Target, an HPt domain-containing protein from Desulfobulbales (possibly one domain of the full protein): MSARQLSDRIRLFLCEQFQLTPDQVAEMMPNFIATLSVHMENLERSLAADDPLVIGKAGHTIKGALLNLGLTDYAELAYAIEKMGKGGDRSADYKALVANLRRLITPLIG

Starting design, a 69-residue minibinder: SELDETPALTAKLAIAYIKYERGDPSDLKLIEEFQKKKGLTYKQFAGVIKVSVGVYFNDEQIDEIKRLA

Structure prediction before any mutation:
Amino acid sequence: MSARQLSDRIRLFLCEQFQLTPDQVAEMMPNFIATLSVHMENLERSLAADDPLVIGKAGHTIKGALLNLGLTDYAELAYAIEKMGKGGDRSADYKALVANLRRLITPLIG
Amino acid sequence: SELDETPALTAKLAIAYIKYERGDPSDLKLIEEFQKKKGLTYKQFAGVIKVSVGVYFNDEQIDEIKRLA
């Protein structure tokens, strides 16, 4: 999905869900995109801990942001990471799961 | 320059919002100043705070905001 398509999804969701105007959303969008980028970086950094709980907590944080922006399909990917991580699953390929989420949201966050 | 919607400002506004909704207007001036600066109705302000809290903060940080309110 393109950067424009992702941005348009977020704008429509915020206007409808939170009764914001297009101008108000446009003012907020740069900060939300920057924050998603930080959460994505934190999730990637959590892989170095080699601790499923740390990874799962970082997955939960980005899941919350994706849900509040109306990106529910991407939030489901973050939820899978959260669930496996908080469940202590050491057999999951967290590096691959995290890389896939990064790839899918990169058009939005750069 | 404009006051950015930083996590710290968002937390202060969220605390003020929760207090006001409970009937404690002690930080209402902060809400009114933000509404005026951004051109927001109260309902729009509440929306901005709800989405911003959910985007910026994890569960532990949200719990702390609720505790401080």
């Amino acid at each position: 999905m393109s950067a424009r398509q992702l941005s348009d999804r977020i704008r429509l969701f915020l206007c409808e869900q939170f009764q914001l105007t297009p101008d108000q959303v446009a003012e907020m969008m740069p900060n939300f995109i920057a924050t998603l980028s930080v959460h994505m970086e934190n999730l990637e950094r959590s892989l170095a801990a080699d601790d499923p709980l740390v990874i799962g907590k970082a997955g939960h944080t980005i899941k919350g942001a994706l849900l509040n922006l109306g990106l529910t399909d991407y939030a489901e990917l973050a939820y899978a990471i959260e669930k496996m991580g908080k469940g202590g699953d050491r057999s999951a390929d967290y590096k691959a799961l995290v890389a896939n989420l990064r790839r899918l949201i990169t058009p939005l966050i750069g | 320059s404009e006051l950015d919607e930083t996590p710290a400002l968002t937390a202060k506004l969220a605390i003020a919002y929760i207090k006001y909704e409970r009937g404690d207007p002690s930080d209402l001036k902060l809400i009114e100043e933000f509404q005026k600066k951004k051109g927001l109705t109260y309902k729009q302000f509440a929306g901005v705070i709800k989405v911003s809290v959910g985007v910026y903060f994890n569960d532990e940080q949200i719990d702390e905001i609720k505790r401080l309110a």

The site is a largely helical surface of the target, with a nonpolar patch formed by Leu14, Phe18, Met28, Phe32 and Leu69. The binder lays its third helix across this patch, presenting Val48, Val51, Val55 and Tyr56. On one side, binder Lys38, Leu40 and Lys43 meet target Glu27, Gln24 and Gln19, respectively; on the other, binder Asn58 and Asp59 meet target Thr61 and His60. All structures and binding outcomes here are computed predictions, and none comes from an assay. Each design is made from the running best and compared with it.

The first design, K43A with V55I, is computed to bind the target more weakly. In the binder's third helix, Ala43 only grazes target Gln19, where lysine packed and formed a hydrogen bond. Ile55 keeps valine's contacts with target Phe32, Thr35, His39 and Leu69 and adds Ala65, while binder Val51 loses its packing against target Asn68. This pair alone cannot show which substitution is responsible.

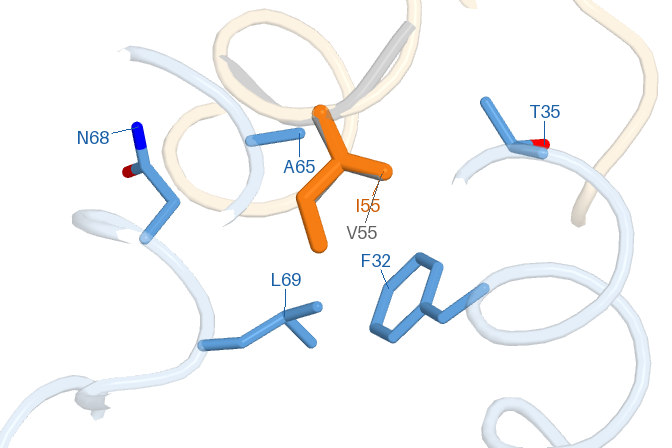
V55I, with the old side chain in gray, the new one in orange, and target Phe32, Thr35, Ala65, Asn68 and Leu69 in blue. Dashes in these pictures mark polar contacts in a single prediction; a bond that most other predictions lack is treated as absent in the text.

Predicted binding with E2K holds about level. Position 2, in the binder's first helix, has no steady target contact with either charge. The hydrogen bond from binder Lys43 to target Gln19 disappears without evident cost, suggesting that it contributes little.

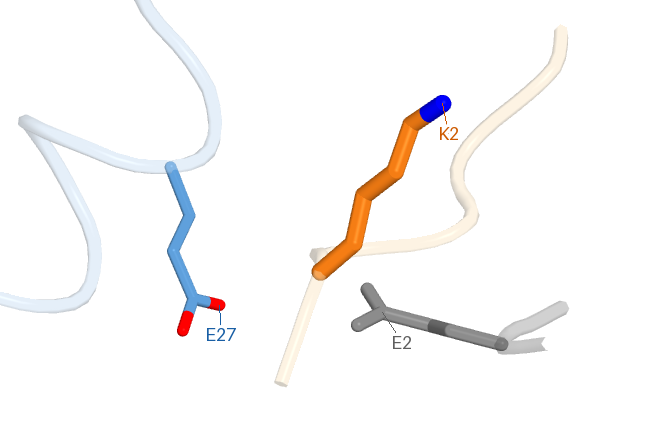
E2K near target Glu27, with the old binder overlaid on the new pose.

Modelled binding after Y56Q is much weaker. The tyrosine, in the binder's third helix, packs against target Phe32 and Thr35, whereas glutamine only brushes Asn31, Thr35 and His39. The Lys43 hydrogen bond is again absent. A flexible, polar amide is probably a poor replacement for a broad ring lying against Phe32.

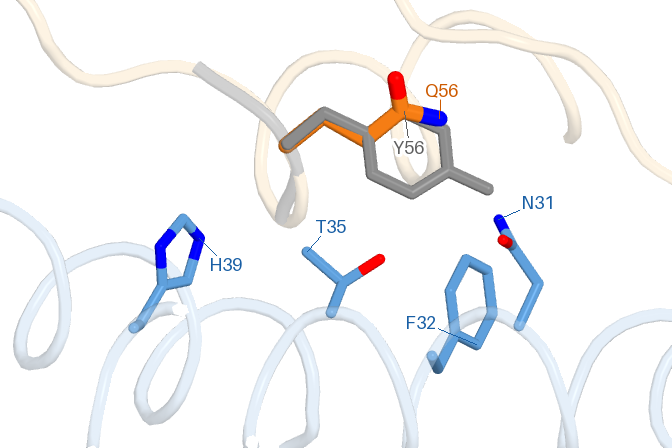
Y56Q with target Asn31, Phe32, Thr35 and His39.

For predicted binding, V55T is strongly detrimental. Threonine keeps valine's contacts and adds a hydrogen bond to target Asn68. Binder Val51 trades its packing on Asn68 for a backbone hydrogen bond, and binder Gln44 gains contact with target Gln24. Threonine has nearly the shape of valine, so the likely cost is placing a hydroxyl against nonpolar Phe32 and Leu69, where the new bonds do not repay the loss of its surrounding water.

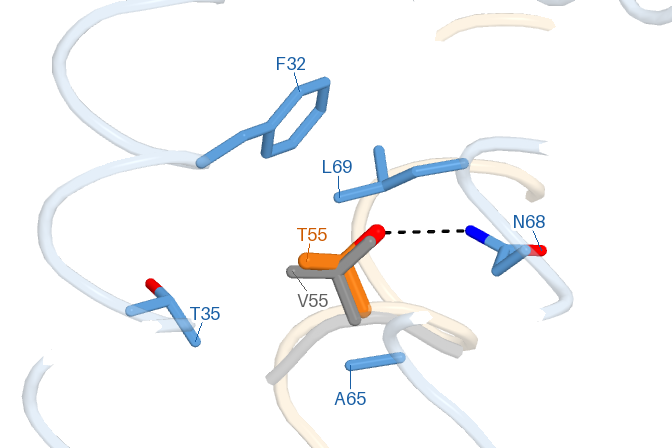
V55T with target Phe32, Thr35, Ala65, Asn68 and Leu69.

With V55I alone, predicted binding goes down. Isoleucine retains valine's contacts and also reaches target Ala65 and Asn68, while the Lys43 hydrogen bond drops out. More contact is not better here, which suggests that the space fits valine closely. This substitution could account for the first design's decline without any contribution from K43A.

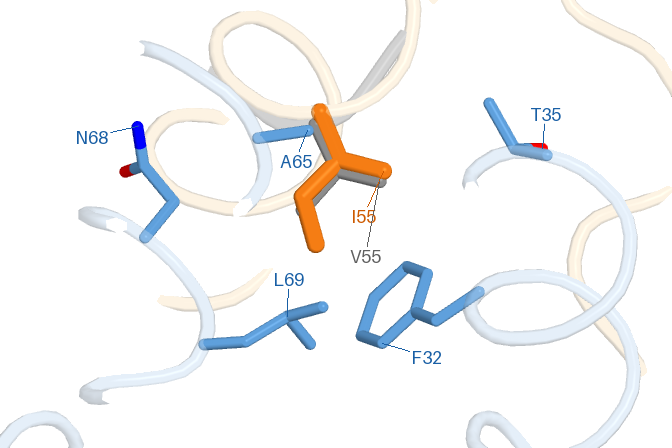
V55I with target Phe32, Thr35, Ala65, Asn68 and Leu69.

The pair L40F and Y56L gives weaker computed binding. Phe40, in the loop before the binder's third helix, packs on target Gln24 as leucine did. Leu56 keeps target Thr35 but loses Phe32. As with glutamine, removing the ring removes that packing, so position 56 is the likelier cause, although the substitutions are not separated.

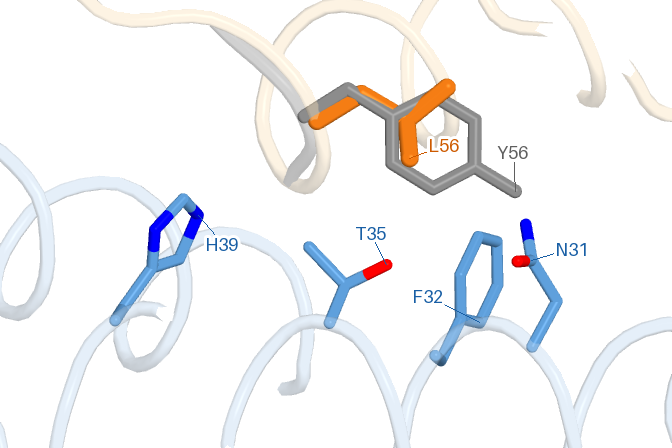
Y56L with target Asn31, Phe32, Thr35 and His39.

Binding with E2V and L40Y is expected to hold roughly steady. Val2 makes no lasting target contact, while Tyr40 keeps the packing on target Gln24 and adds a hydrogen bond to Glu27. Binder Gln44 gains contact with Gln24, but the Lys43 hydrogen bond and the Val51 contact with target Asn68 are lost. The loop appears to accept an aromatic ring without net benefit.

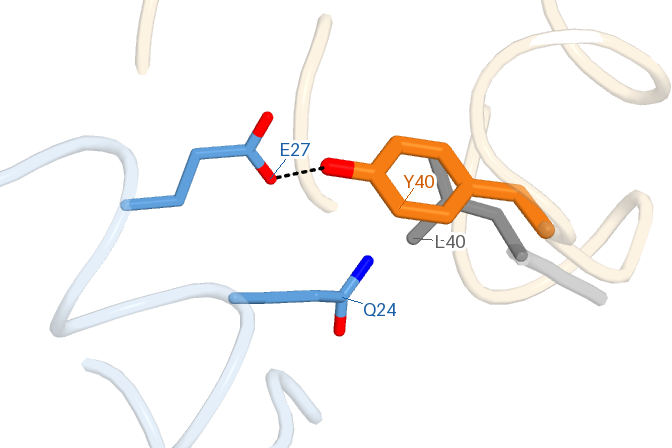
L40Y with target Gln24 and Glu27.

Predicted binding after D59E is stronger. In the binder's fourth helix, aspartate packs against target His60 and hydrogen-bonds to it. Glutamate gives up that bond, keeps the packing and forms a salt bridge with target Lys86, probably because its extra methylene brings the carboxylate within reach. The Lys43 hydrogen bond is lost once more. D59E is carried forward in the new running best.

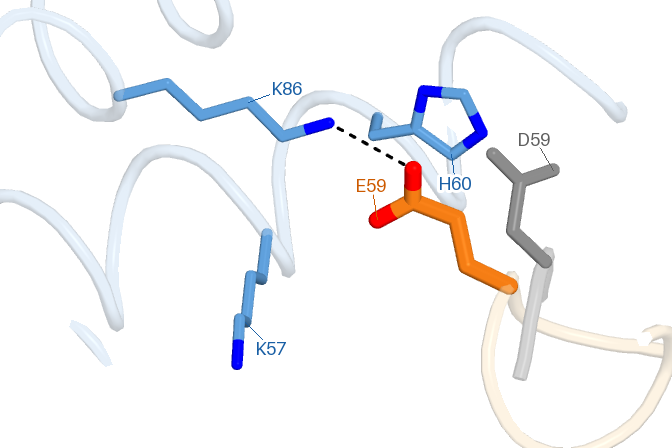
D59E with target Lys57, His60 and Lys86.

For modelled binding, V48P with E60D is highly detrimental. Pro48 keeps valine's contact with target Met28 and adds Leu20, and binder position 60 has no steady contact before or after. Binder Gln44 gains a backbone hydrogen bond to target Gln24, while Lys43 stops packing on Gln19. Proline lacks a backbone amide hydrogen and may distort the third helix, though a contribution from E60D is not excluded.

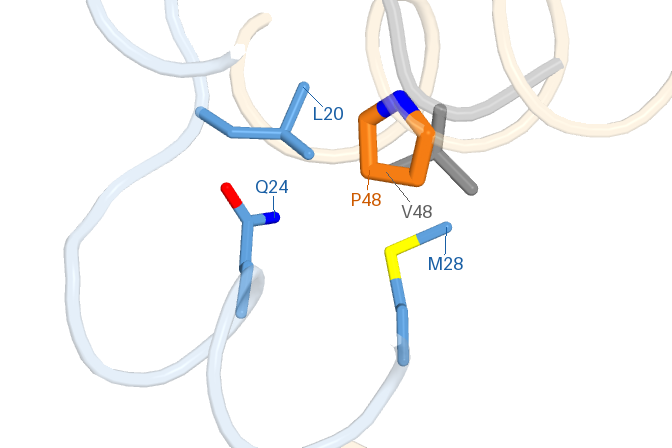
V48P with target Leu20, Gln24 and Met28.

With V51Y and V55W, predicted binding goes down sharply. In the running best, Val51 sits against target Leu14, Phe18, Phe32 and Asn68, and Val55 against Phe32, Thr35, Ala65 and Leu69. The new design cannot be placed reliably on the target, so its contacts are unknown. Large rings plausibly overfill the space occupied by the valines.

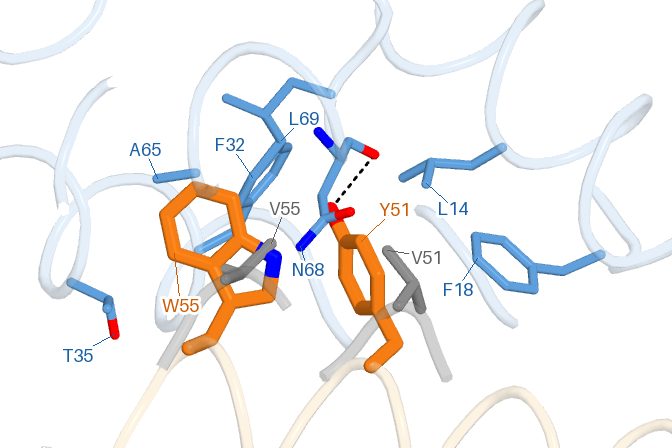
V55W and V51Y with target Leu14, Phe18, Phe32, Thr35, Ala65, Asn68 and Leu69.

The design carrying S52E and V55S is computed to bind far more weakly. Binder position 52 only skims target Met28 and Phe32 with either residue. Ser55 keeps Phe32 and the backbone hydrogen bond to His39 but loses Thr35, Ala65 and Leu69. Binder Lys50 and Val51 lose target Phe18 and Asn68, respectively, while Glu59 gains a hydrogen bond to His60. A small, polar residue at 55 likely leaves the patch underfilled, and a charge near Phe32 may add to the cost.

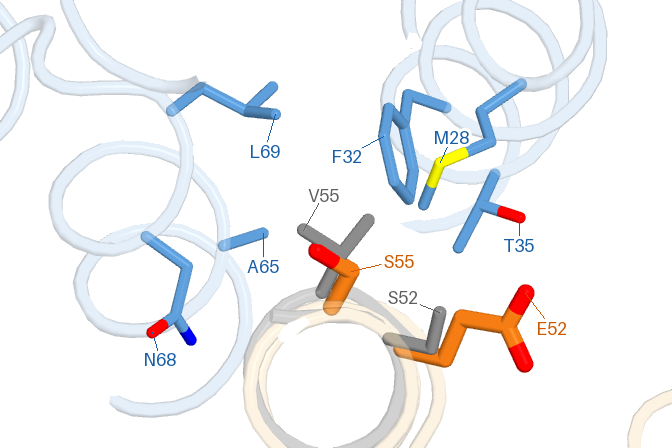
V55S and S52E with target Met28, Phe32, Thr35, Ala65, Asn68 and Leu69.

Predicted binding with V48L and E59D worsens. Leu48 adds target Leu20 to the existing Met28 contact. Asp59 recovers the hydrogen bond to target His60 but gives up the Lys86 salt bridge. Reversing the earlier gain could explain the result, leaving the effect of Leu48 unresolved.

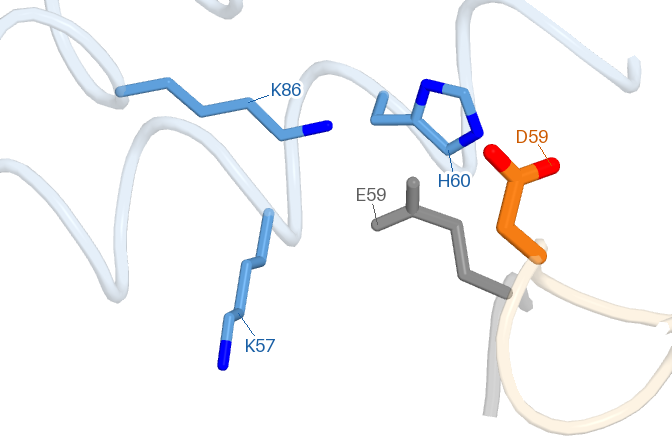
E59D with target Lys57, His60 and Lys86.

Modelled binding after Y56F is about the same. Phenylalanine keeps the packing on target Phe32 and Thr35 and adds Asn31. Taken with the glutamine and leucine designs, this suggests that the ring matters and the hydroxyl is dispensable. The running best keeps Tyr56.

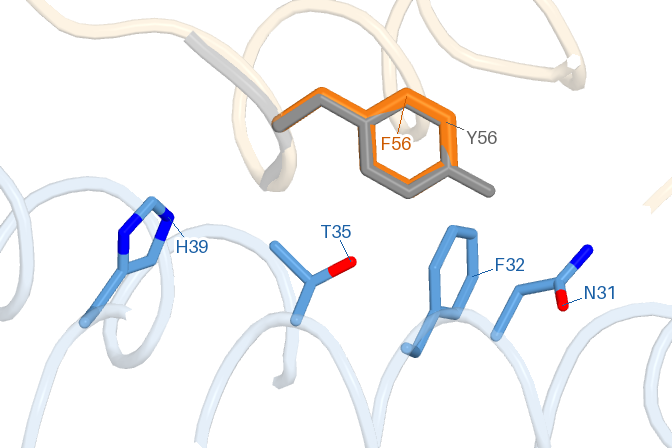
Y56F with target Asn31, Phe32, Thr35 and His39.

For predicted binding, E2N with K43T is essentially neutral. Asn2 makes only glancing contact with target Glu27, and Thr43 packs on target Gln19 as lysine did. Position 43 does not appear to need a long, positively charged side chain.

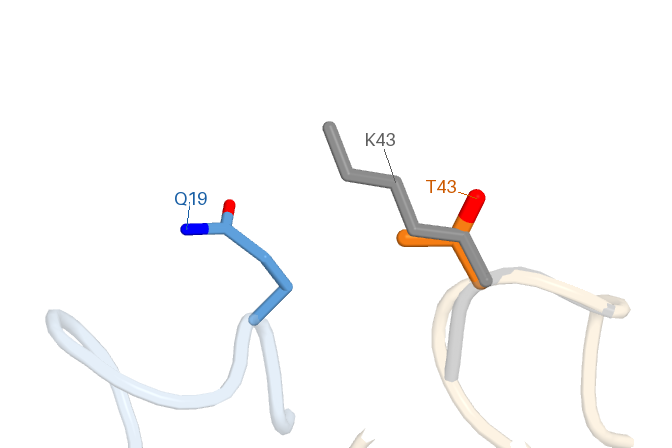
K43T with target Gln19.

With K50F and E59F, computed binding goes down. Phe50, in the third helix, packs on target Phe18 as lysine did, gaining no new partner. Phe59 stays against target His60 but cannot form the salt bridge to Lys86. Losing that charge pair is the likelier cause, although neither substitution is tested alone.

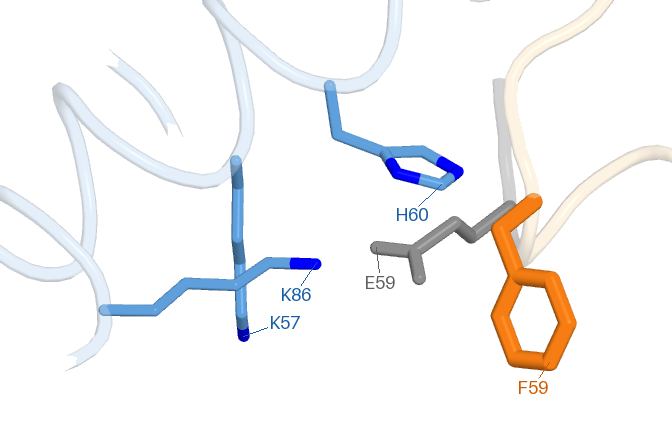
E59F with target Lys57, His60 and Lys86.

Repeated in the Glu59 background, E2K leaves computed binding practically unaltered. Neither side chain holds a target contact, consistent with position 2 lying outside the working interface.

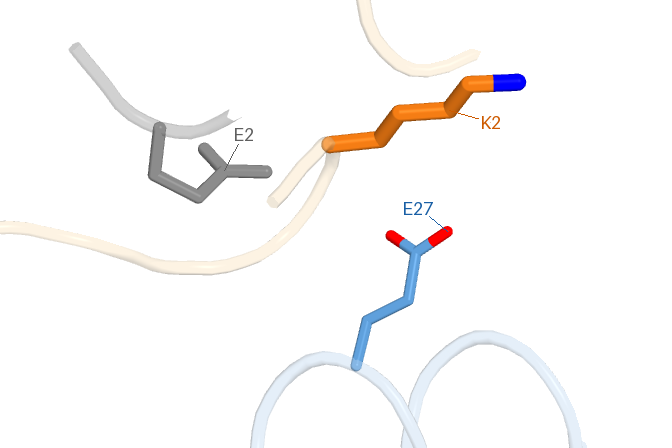
E2K beside target Glu27, with the old binder superimposed on the new pose.

Predicted binding with Q44W worsens greatly. In the running best, Gln44 of the third helix hydrogen-bonds to target Gln24. Tryptophan loses that bond and rests on target Thr21 instead, while binder Lys43 regains its hydrogen bond to Gln19. The bulky indole probably suits this polar edge less well than an amide does.

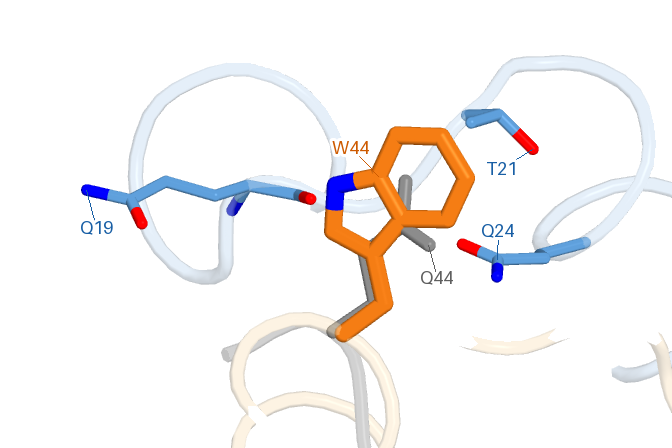
Q44W with target Gln19, Thr21 and Gln24.

Binding after Q44S and V51Y is predicted to be much weaker. The substitutions replace the glutamine bonded to target Gln24 and the valine seated among target Leu14, Phe18 and Phe32, and no dependable pose emerges. Both designs containing Tyr51 behave this way, which points to crowding at that position, though each also carries another substitution.

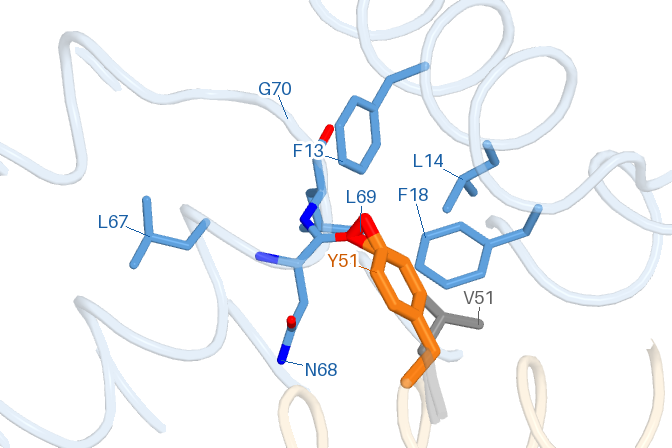
V51Y with target Phe13, Leu14, Phe18, Leu67, Asn68, Leu69 and Gly70.

For predicted binding, P7I with Y56F is beneficial. Phe56 again packs on target Asn31, Phe32 and Thr35, while position 7, in the binder's first helix, has no steady target contact as proline or isoleucine. Since Y56F alone is neutral, the gain seems to require P7I, by itself or in combination. The contacts do not explain it; replacing proline may steady the helix. Both substitutions are carried forward.

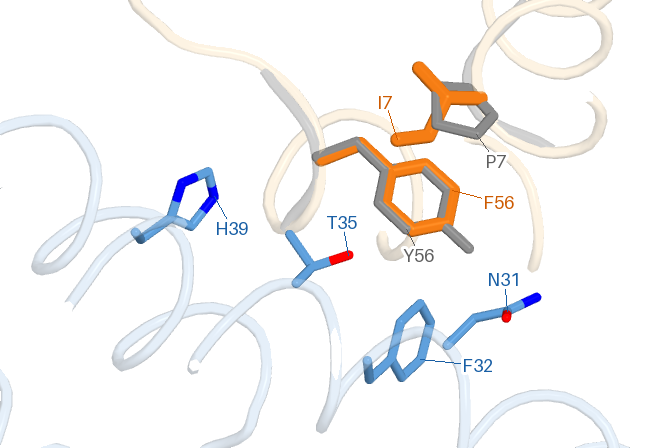
Y56F and P7I, with target Asn31, Phe32, Thr35 and His39.

The best design overall carries P7I, Y56F and D59E and is predicted to bind far better than the start. Its interface is modelled with confidence and also shows binder Leu3 against target Asn31 and a salt bridge from binder Glu60 to target Lys57.

Final design: SELDETIALTAKLAIAYIKYERGDPSDLKLIEEFQKKKGLTYKQFAGVIKVSVGVFFNEEQIDEIKRLA

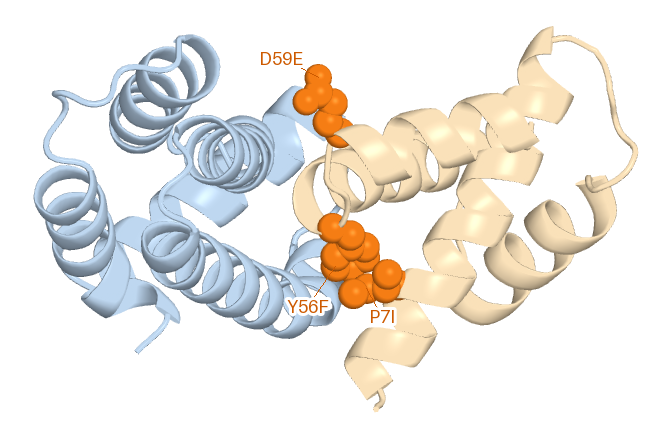
The whole final complex, with the target in pale blue, the binder in pale orange and the side chains that differ from the start as orange spheres.

Against this target, the predictions favor a helix that presents compact nonpolar side chains to the patch around Phe32. Binder position 55 is best as valine, with both a larger and a polar replacement disfavored. Valines at 48 and 51 complete this face, though the evidence there comes only from paired substitutions. Position 56 favors an aromatic ring, tyrosine or phenylalanine, against target Phe32 and Thr35. At the edges, the predictions favor glutamine at 44 facing target Gln24 and glutamate at 59, long enough to reach target Lys86. Positions 2, 40 and 43 appear more tolerant, and isoleucine in place of Pro7 may help indirectly. The features to avoid are large rings at 44, 51 and 55, polar side chains in place of Val55 or the ring at 56, and probably proline within the binding helix.